Editing a nanobody against the RecA-dependent nuclease Ref

Target, the recombination enhancement nuclease from Pseudomonadota (possibly a single domain): MSKAARNHMDKVAQLPCVICLYKLGVETRPVHVHHDTVPADDFAVAALCPEHHQGSTGVHGLHRRAFKAMWRLTDTDLLAMTNRAIAEGR

Starting nanobody: QVQLQESGGGLVQAGGSLRLSCAASGSTSSILIMGWYRQAPGKEREFVAAIFKGGSTNYADSVKGRFTISRDNAKNTVYLQMNSLKPEDTAVYYCAVGVYRGTIKLYWGQGTQVTVSS

The two are predicted to dock like this:
């Protein structure tokens, strides 16, 4: 992993969960750094709390179609939300 | 810390209607999500509908236009009005409540059977 990728992932690890923040209006920490693409790219990562990463309403806890239906979020949306949180100094 | 009481399931003919209720009690001041999921025999649990703090709603495509989720904030109760029911809606329906206490925790009801005969 490059130094730039490590620095990016470390920054993402310090963010609040982007689902909690932008969909629920609350800040939840700490987060997991979720790899959002196949194949994995260390710059294509999203900040997700344990519930939204692997819990019953999360990206790994729901079937992919169910997650999209519940949250109206795609993989691209999660990346955009994470980048927005960085840009906003969250 | 949250207890859920579901009601309203049963047997109904295709084209009919049912209204499910789920009352939340206990530490309810921090509920951010209330919703319904369902599980048919041999299938994975699937999302049906959710209502979020602030009143916004999301539905599975398979129920959109037929089902309506609503919430009575004074009673901490979520409802699912199910119209134009089809045999494929047959499942155990589960109420779920997402509670915020620095993190999000999901609480699940016991489930109520909905059976739609053709």
């Amino acid at each position: 992993m490059s130094k730039a990728a490590r620095n990016h992932m470390d920054k993402v690890a310090q963010l609040p969960c982007v689902i909690c923040l932008y969909k629920l209006g609350v800040e939840t920490r700490p987060v997991h750094v979720h790899h959002d693409t196949v194949p994995a790219d260390d710059f294509a990562v999203a900040a997700l709390c344990p519930e939204h990463h692997q819990g019953s309403t999360g990206v790994h806890g729901l079937h992919r179609r169910a997650f999209k239906a519940m949250w109206r979020l795609t993989d691209t949306d999660l990346l955009a939300m994470t980048n927005r949180a960085i840009a906003e100094g969250r | 810390q949250v207890q859920l009481q579901e009601s309203g399931g049963g047997l109904v003919q295709a084209g009919g209607s049912l209204r499910l209720s789920c009352a939340a009690s206990g530490s309810t001041s921090s509920i951010l999500i209330m919703g319904w999921y369902r599980q048919a025999p041999g299938k994975e649990r699937e999302f049906v509908a959710a209502i979020f703090k602030g009143g916004s709603t999301n539905y599975a495509d398979s129920v959109k236009g037929r089902f309506t989720i609503s919430r009575d904030n004074a009673k901490n109760t979520v409802y699912l009005q199910m119209n134009s029911l089809k045999p494929e809606d047959t499942a155990v329906y589960y109420c779920a409540v997402g509670v915020y206490r620095g993190t999000i925790k999901l609480y699940w009801g016991q489930g109520t059977q909905v059976t739609v005969s053709s």

The site combined hydrophobic target residues, notably Leu24, Val26, Met70 and Trp71, with charged ones such as Glu51 and Arg72. All three binding loops of the nanobody (CDR1 to CDR3) touched it, as did part of the framework. Residues are numbered sequentially along each chain, not by an antibody scheme. All structures and outcomes here are predictions, with no laboratory measurement behind them.

1. I33V shortened a CDR1 side chain that rested against the target's Leu24, Met70 and Trp71. The result was a large predicted loss of affinity. The variant could not be placed reliably on the target, but the missing methyl group may have been needed to fill this hydrophobic patch.

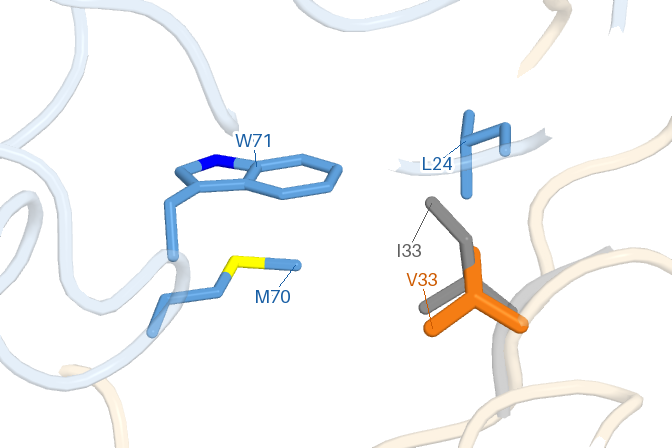
I33V, with the old side chain in gray, the new one in orange, and target Leu24, Met70 and Trp71 in blue. These views use one predicted model apiece and draw its polar contacts as dashes; the text goes by what most predictions agree on, which may be fewer bonds.

2. I104V trimmed a CDR3 residue lying against target Leu24 and Glu51. This was expected to reduce affinity sharply. No dependable binding geometry emerged; perhaps valine was too short to span those two residues.

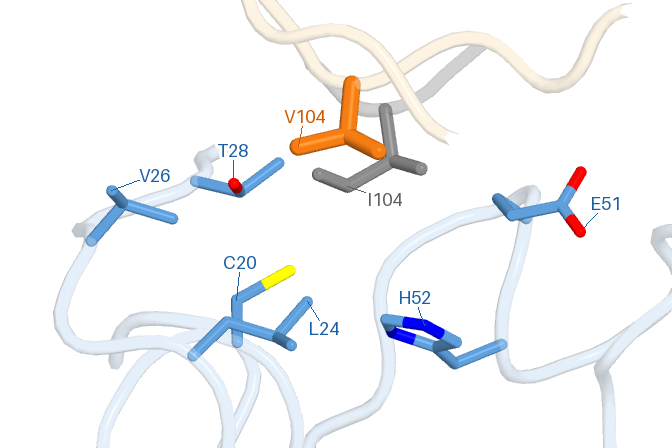
I104V overlaid on the earlier pose, near target Cys20, Leu24 and Glu51.

3. F52Y added a hydroxyl to a CDR2 ring that contacted target Leu24 and Trp71. Predicted affinity fell steeply. The binding mode became uncertain, possibly because a longer side chain with a polar tip fitted poorly among nonpolar neighbors.

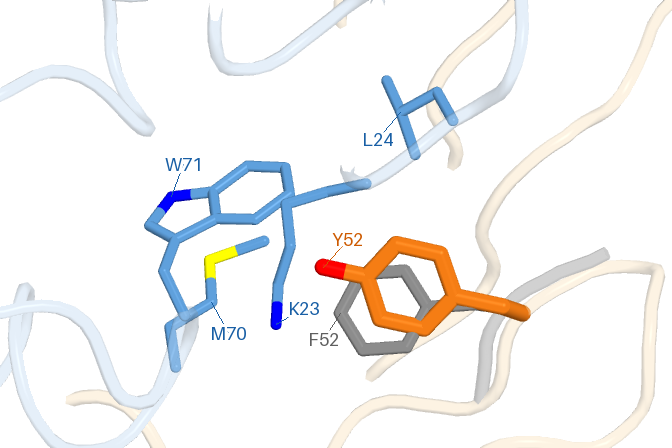
F52Y overlaid on the earlier pose, near target Leu24 and Trp71.

4. S56E put an acid in CDR2, where the binder's serine had no lasting target contact. The edit was expected to enhance affinity, and this variant became the best design so far. Glu56 formed a salt bridge with target Arg72, which probably outweighed two lost contacts: binder Phe47 with target Ala66, and binder Leu106 with target Glu51.

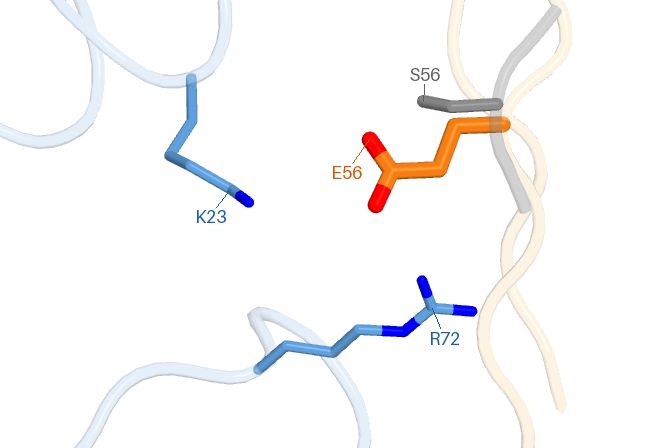
S56E with target Lys23 and Arg72.

5. I33A, Y100N, T103G and L106P came together. Binder Ile33 had touched target Leu24 and Trp71, while Tyr100 lay against target Val26 and hydrogen-bonded to the Glu27 backbone. Binder Thr103 and Leu106 had met target Thr28 and Thr57, respectively. The set gave a predicted loss. The nanobody shifted and Pro106 reached target Glu51, but Asn100 only grazed Val26, and Ala33 and Gly103 held no steady contacts. Reduced packing was a likely cause, though no single edit could be blamed.

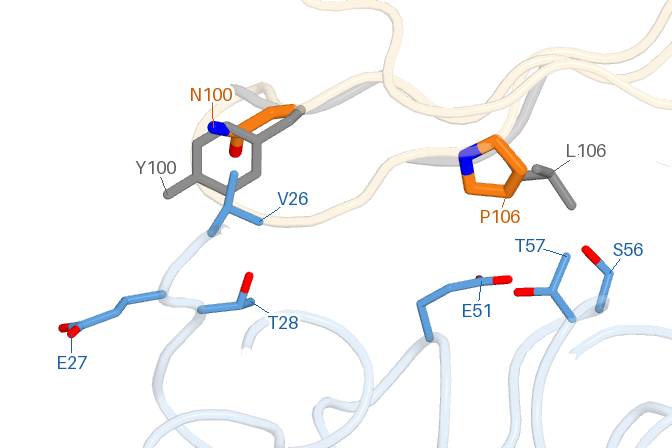
Y100N and L106P with target Val26, Glu27, Glu51 and Thr57.

6. F52L replaced the CDR2 ring beside target Leu24 and Trp71 with a smaller, branched side chain. A predicted gain followed, and the edit was carried forward with S56E. Leu52 contacted target Lys23 and Trp71, and framework Tyr37 gained a hydrogen bond to the backbone of target Ser56, although binder Ile33 and Ile104 let go of Leu24. Leucine may have let the nanobody settle more comfortably while keeping this spot nonpolar.

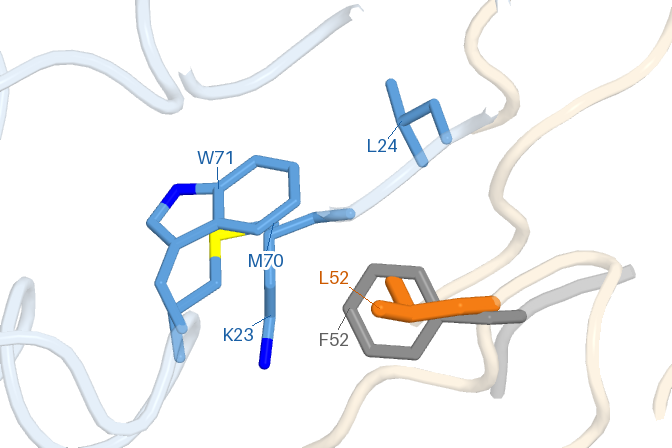
F52L with target Lys23, Leu24 and Trp71.

7. This variant combined L32R, E56S, G98A and T103S. Binder Leu32 had rested on target Leu24 and Val26, and Glu56 by now paired with both target Lys23 and Arg72. In CDR3, Gly98 had no stable partner and Thr103 only brushed target Thr28. Affinity was expected to drop greatly, and no reliable complex was obtained. Removing the salt bridges and bringing a charge to a hydrophobic patch were both plausible causes.

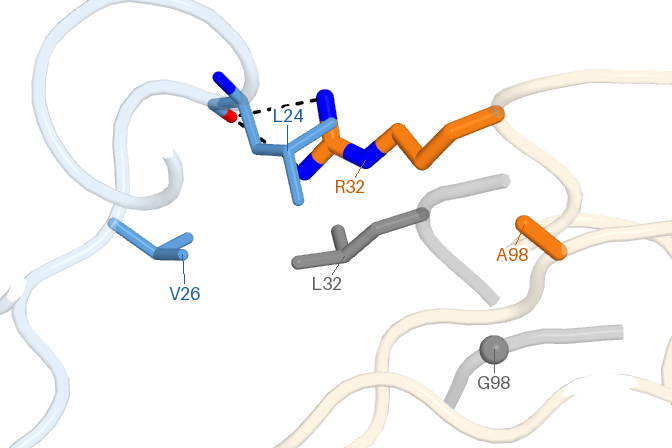
L32R and G98A with target Leu24 and Val26.

8. N58K changed a CDR2 asparagine that nestled against target Met70 and Arg72, hydrogen-bonding to Arg72 and to the Met70 backbone. The predicted loss was large. The nanobody's placement was unresolved, but lysine cannot accept hydrogen bonds as an amide does, and Arg72 may have repelled it.

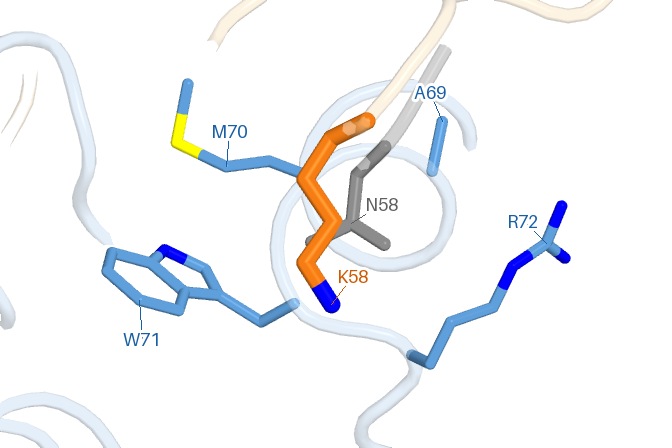
N58K with target Met70 and Arg72.

9. L106K introduced a charge where the CDR3 leucine touched target Ser56 and Thr57. It was expected to reduce affinity. Lys106 kept the Thr57 contact and added a salt bridge to target Glu51 and a hydrogen bond to Ser56. However, binder Tyr37 lost its hydrogen bond and Leu52 parted from target Trp71. The new polar contacts may not have repaid those losses and the cost of stripping water from lysine.

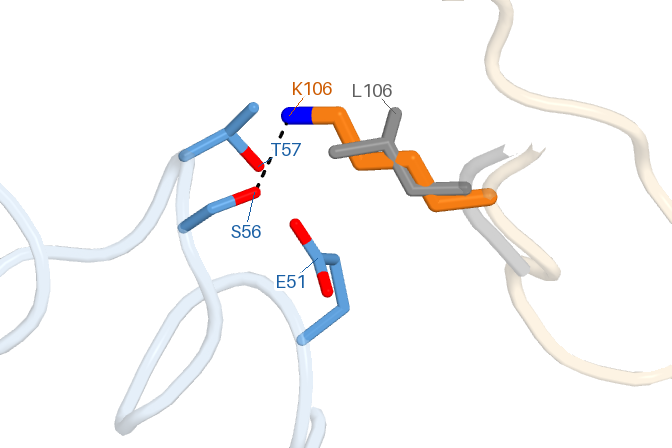
L106K with target Glu51, Ser56 and Thr57.

10. L52M exchanged the leucine against target Lys23 and Trp71 for an unbranched side chain. Modelled affinity declined. Met52 retained only Trp71, suggesting that leucine's compact shape mattered as well as its hydrophobicity.

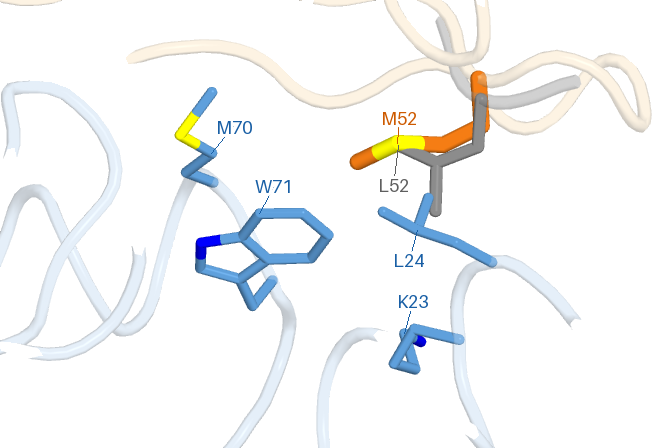
L52M with target Lys23, Leu24 and Trp71.

11. N58F put a ring in place of the amide that hydrogen-bonded to target Met70 and Arg72. This brought a large predicted loss. Phe58 lay against target Met70, Trp71 and Arg72 but made neither hydrogen bond. Elsewhere, binder Tyr37 and Ile104 gained packing on target Ser56 and Leu24, respectively, while Leu52 lost Trp71. Together with N58K, this suggested that asparagine's hydrogen bonds were hard to replace.

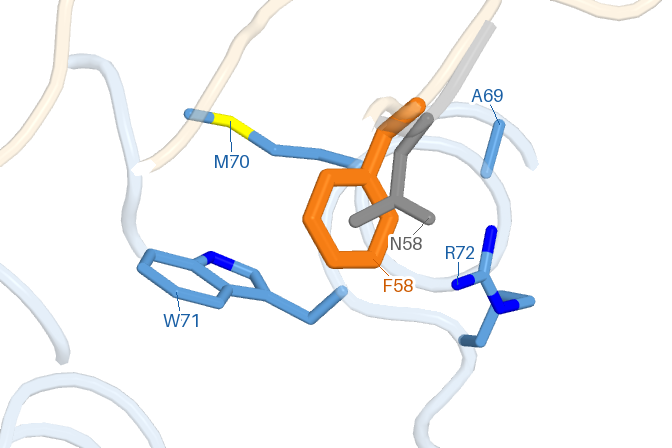
N58F with target Met70, Trp71 and Arg72.

12. L106F enlarged the CDR3 side chain next to target Ser56 and Thr57. The outcome was a predicted loss. Phe106 reached target Glu51, Thr57, Met70 and Trp71, and binder Trp108 gained a hydrogen bond to Ser56. As with L106K, though, the binder gave up Tyr37's hydrogen bond and Leu52's contact with Trp71, so a longer side chain here may have disturbed the wider fit.

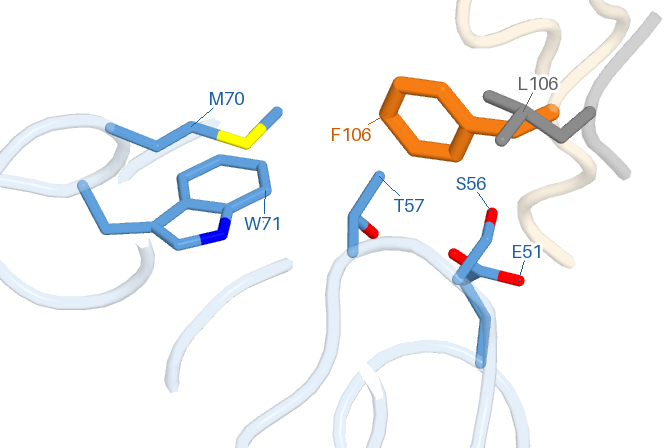
L106F with target Glu51, Thr57, Met70 and Trp71.

13. L32V, I33F, K53R and G98L were made at once. Binder Leu32 had touched target Leu24 and Val26, and Ile33 target Trp71, whereas Lys53 and Gly98 had no persistent contacts. The combination was expected to enhance affinity and became the best design so far. Phe33 met target Thr57, Met70 and Trp71, and Leu98 met target Glu51, Thr57 and Trp71. Arg53 hydrogen-bonded to the Leu24 backbone, Val32 kept only Leu24, and binder Tyr100 added packing on target Glu27. Filling the space around Trp71 probably helped, although the edits' contributions could not be separated.

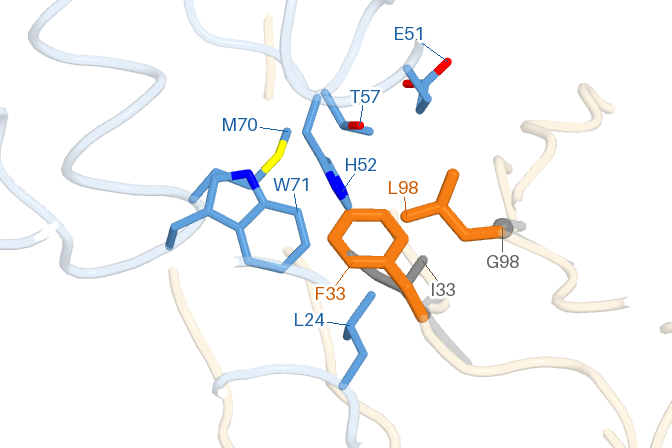
I33F and G98L with target Glu51, Thr57, Met70 and Trp71.

14. L98N, Y100W, G102I and L106D remodelled CDR3. Leu98 had contacted target Glu51, Thr57 and Trp71, and Tyr100 had lain along target Val26 to Thr28. Gly102 had skimmed that same loop, and Leu106 had touched Thr57. A large loss of affinity was predicted. Asn98 and Ile102 made only glancing contacts, Trp100 hydrogen-bonded to Thr28 instead of the Glu27 backbone, and Asp106 bonded to target Ser56 but sat near the negative Glu51. Framework Tyr37 and Trp108 lost their contacts with Ser56, and binder Asp61 its salt bridge with target Arg65. Poorer packing and charge repulsion may both have contributed.

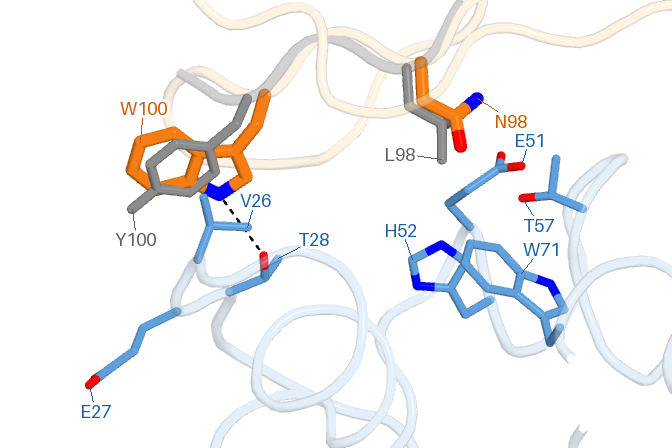
Y100W and L98N with target Val26, Thr28, Glu51 and Trp71.

15. R53K, L98P, Y100L and T103G were combined. Binder Arg53 and Tyr100 had hydrogen-bonded to the backbones of target Leu24 and Glu27, respectively. Leu98 had sat against target Glu51, Thr57 and Trp71, and Thr103 had lightly touched target Thr28 and Arg29. These edits were expected to reduce affinity severely. No trustworthy pose was found; proline may have distorted CDR3, and leucine could not supply tyrosine's side-chain hydrogen bond.

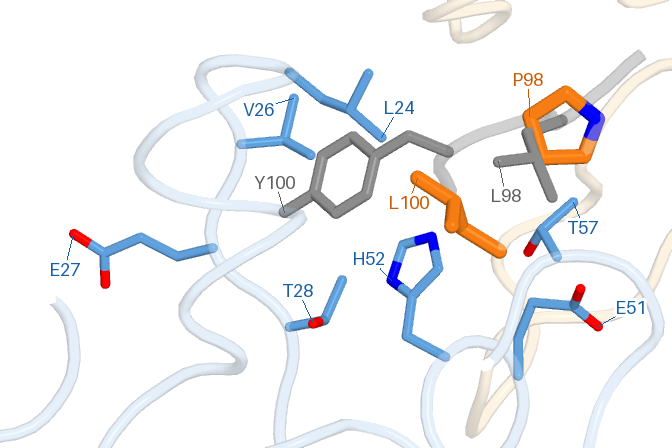
Y100L and L98P overlaid on the earlier pose, near target Val26, Glu27, Glu51 and Thr57.

16. E56Y, Y59E, L98R and G102R altered CDR2 and CDR3. Binder Glu56 had bridged target Lys23 and Arg72, and Leu98 had adjoined target Glu51, Thr57 and Trp71. Tyr59 had just reached target Ala69, and Gly102 target Glu27 and Thr28. The variant showed a large predicted loss. Its contacts could not be assigned with confidence, but the removal of Glu56's charge and a bulky cation at position 98 were possible reasons.

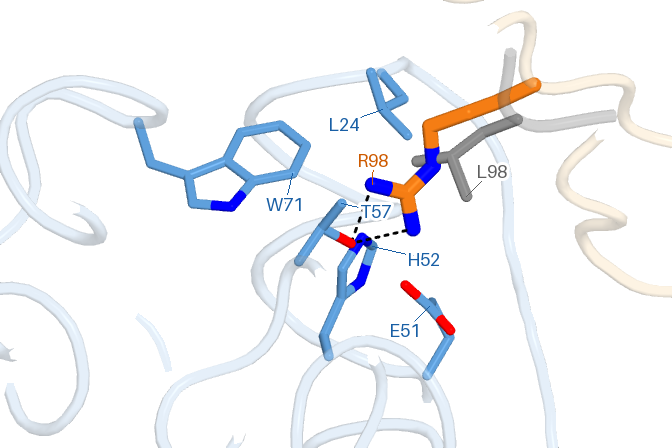
L98R with target Glu51, Thr57 and Trp71.

The best design overall was variant 13, which carried L32V, I33F, F52L, K53R, S56E and G98L. Its interface was modelled confidently, with a large predicted gain in affinity over the start.

Final nanobody: QVQLQESGGGLVQAGGSLRLSCAASGSTSSIVFMGWYRQAPGKEREFVAAILRGGETNYADSVKGRFTISRDNAKNTVYLQMNSLKPEDTAVYYCAVLVYRGTIKLYWGQGTQVTVSS

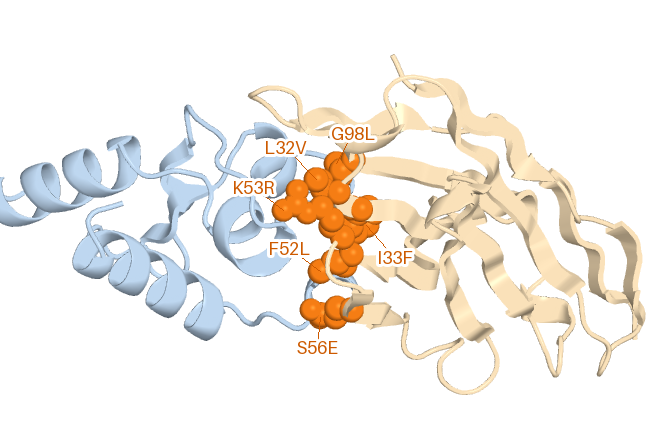
The final complex, with the target in pale blue, the binder in pale orange and the changed side chains as orange spheres.

The predictions favored a binder that covered target Leu24, Met70 and Trp71 with well-fitted nonpolar side chains. Leucine was the best residue tried at binder position 52, while Phe33 and Leu98 arrived within a favorable group of edits. In CDR3, Ile104 was preferred to valine, and Leu106 to lysine or phenylalanine.

Around that core, the models favored an acid at binder position 56, facing target Lys23 and Arg72, and asparagine at 58, bonding to target Met70 and Arg72. Binder Tyr37, Arg53 and Tyr100 supplied further hydrogen bonds to the target's backbone. The predictions argued against shrinking binder positions 33 or 104, placing tyrosine or methionine at 52, replacing Asn58, or adding contacts at 106 at the expense of those elsewhere.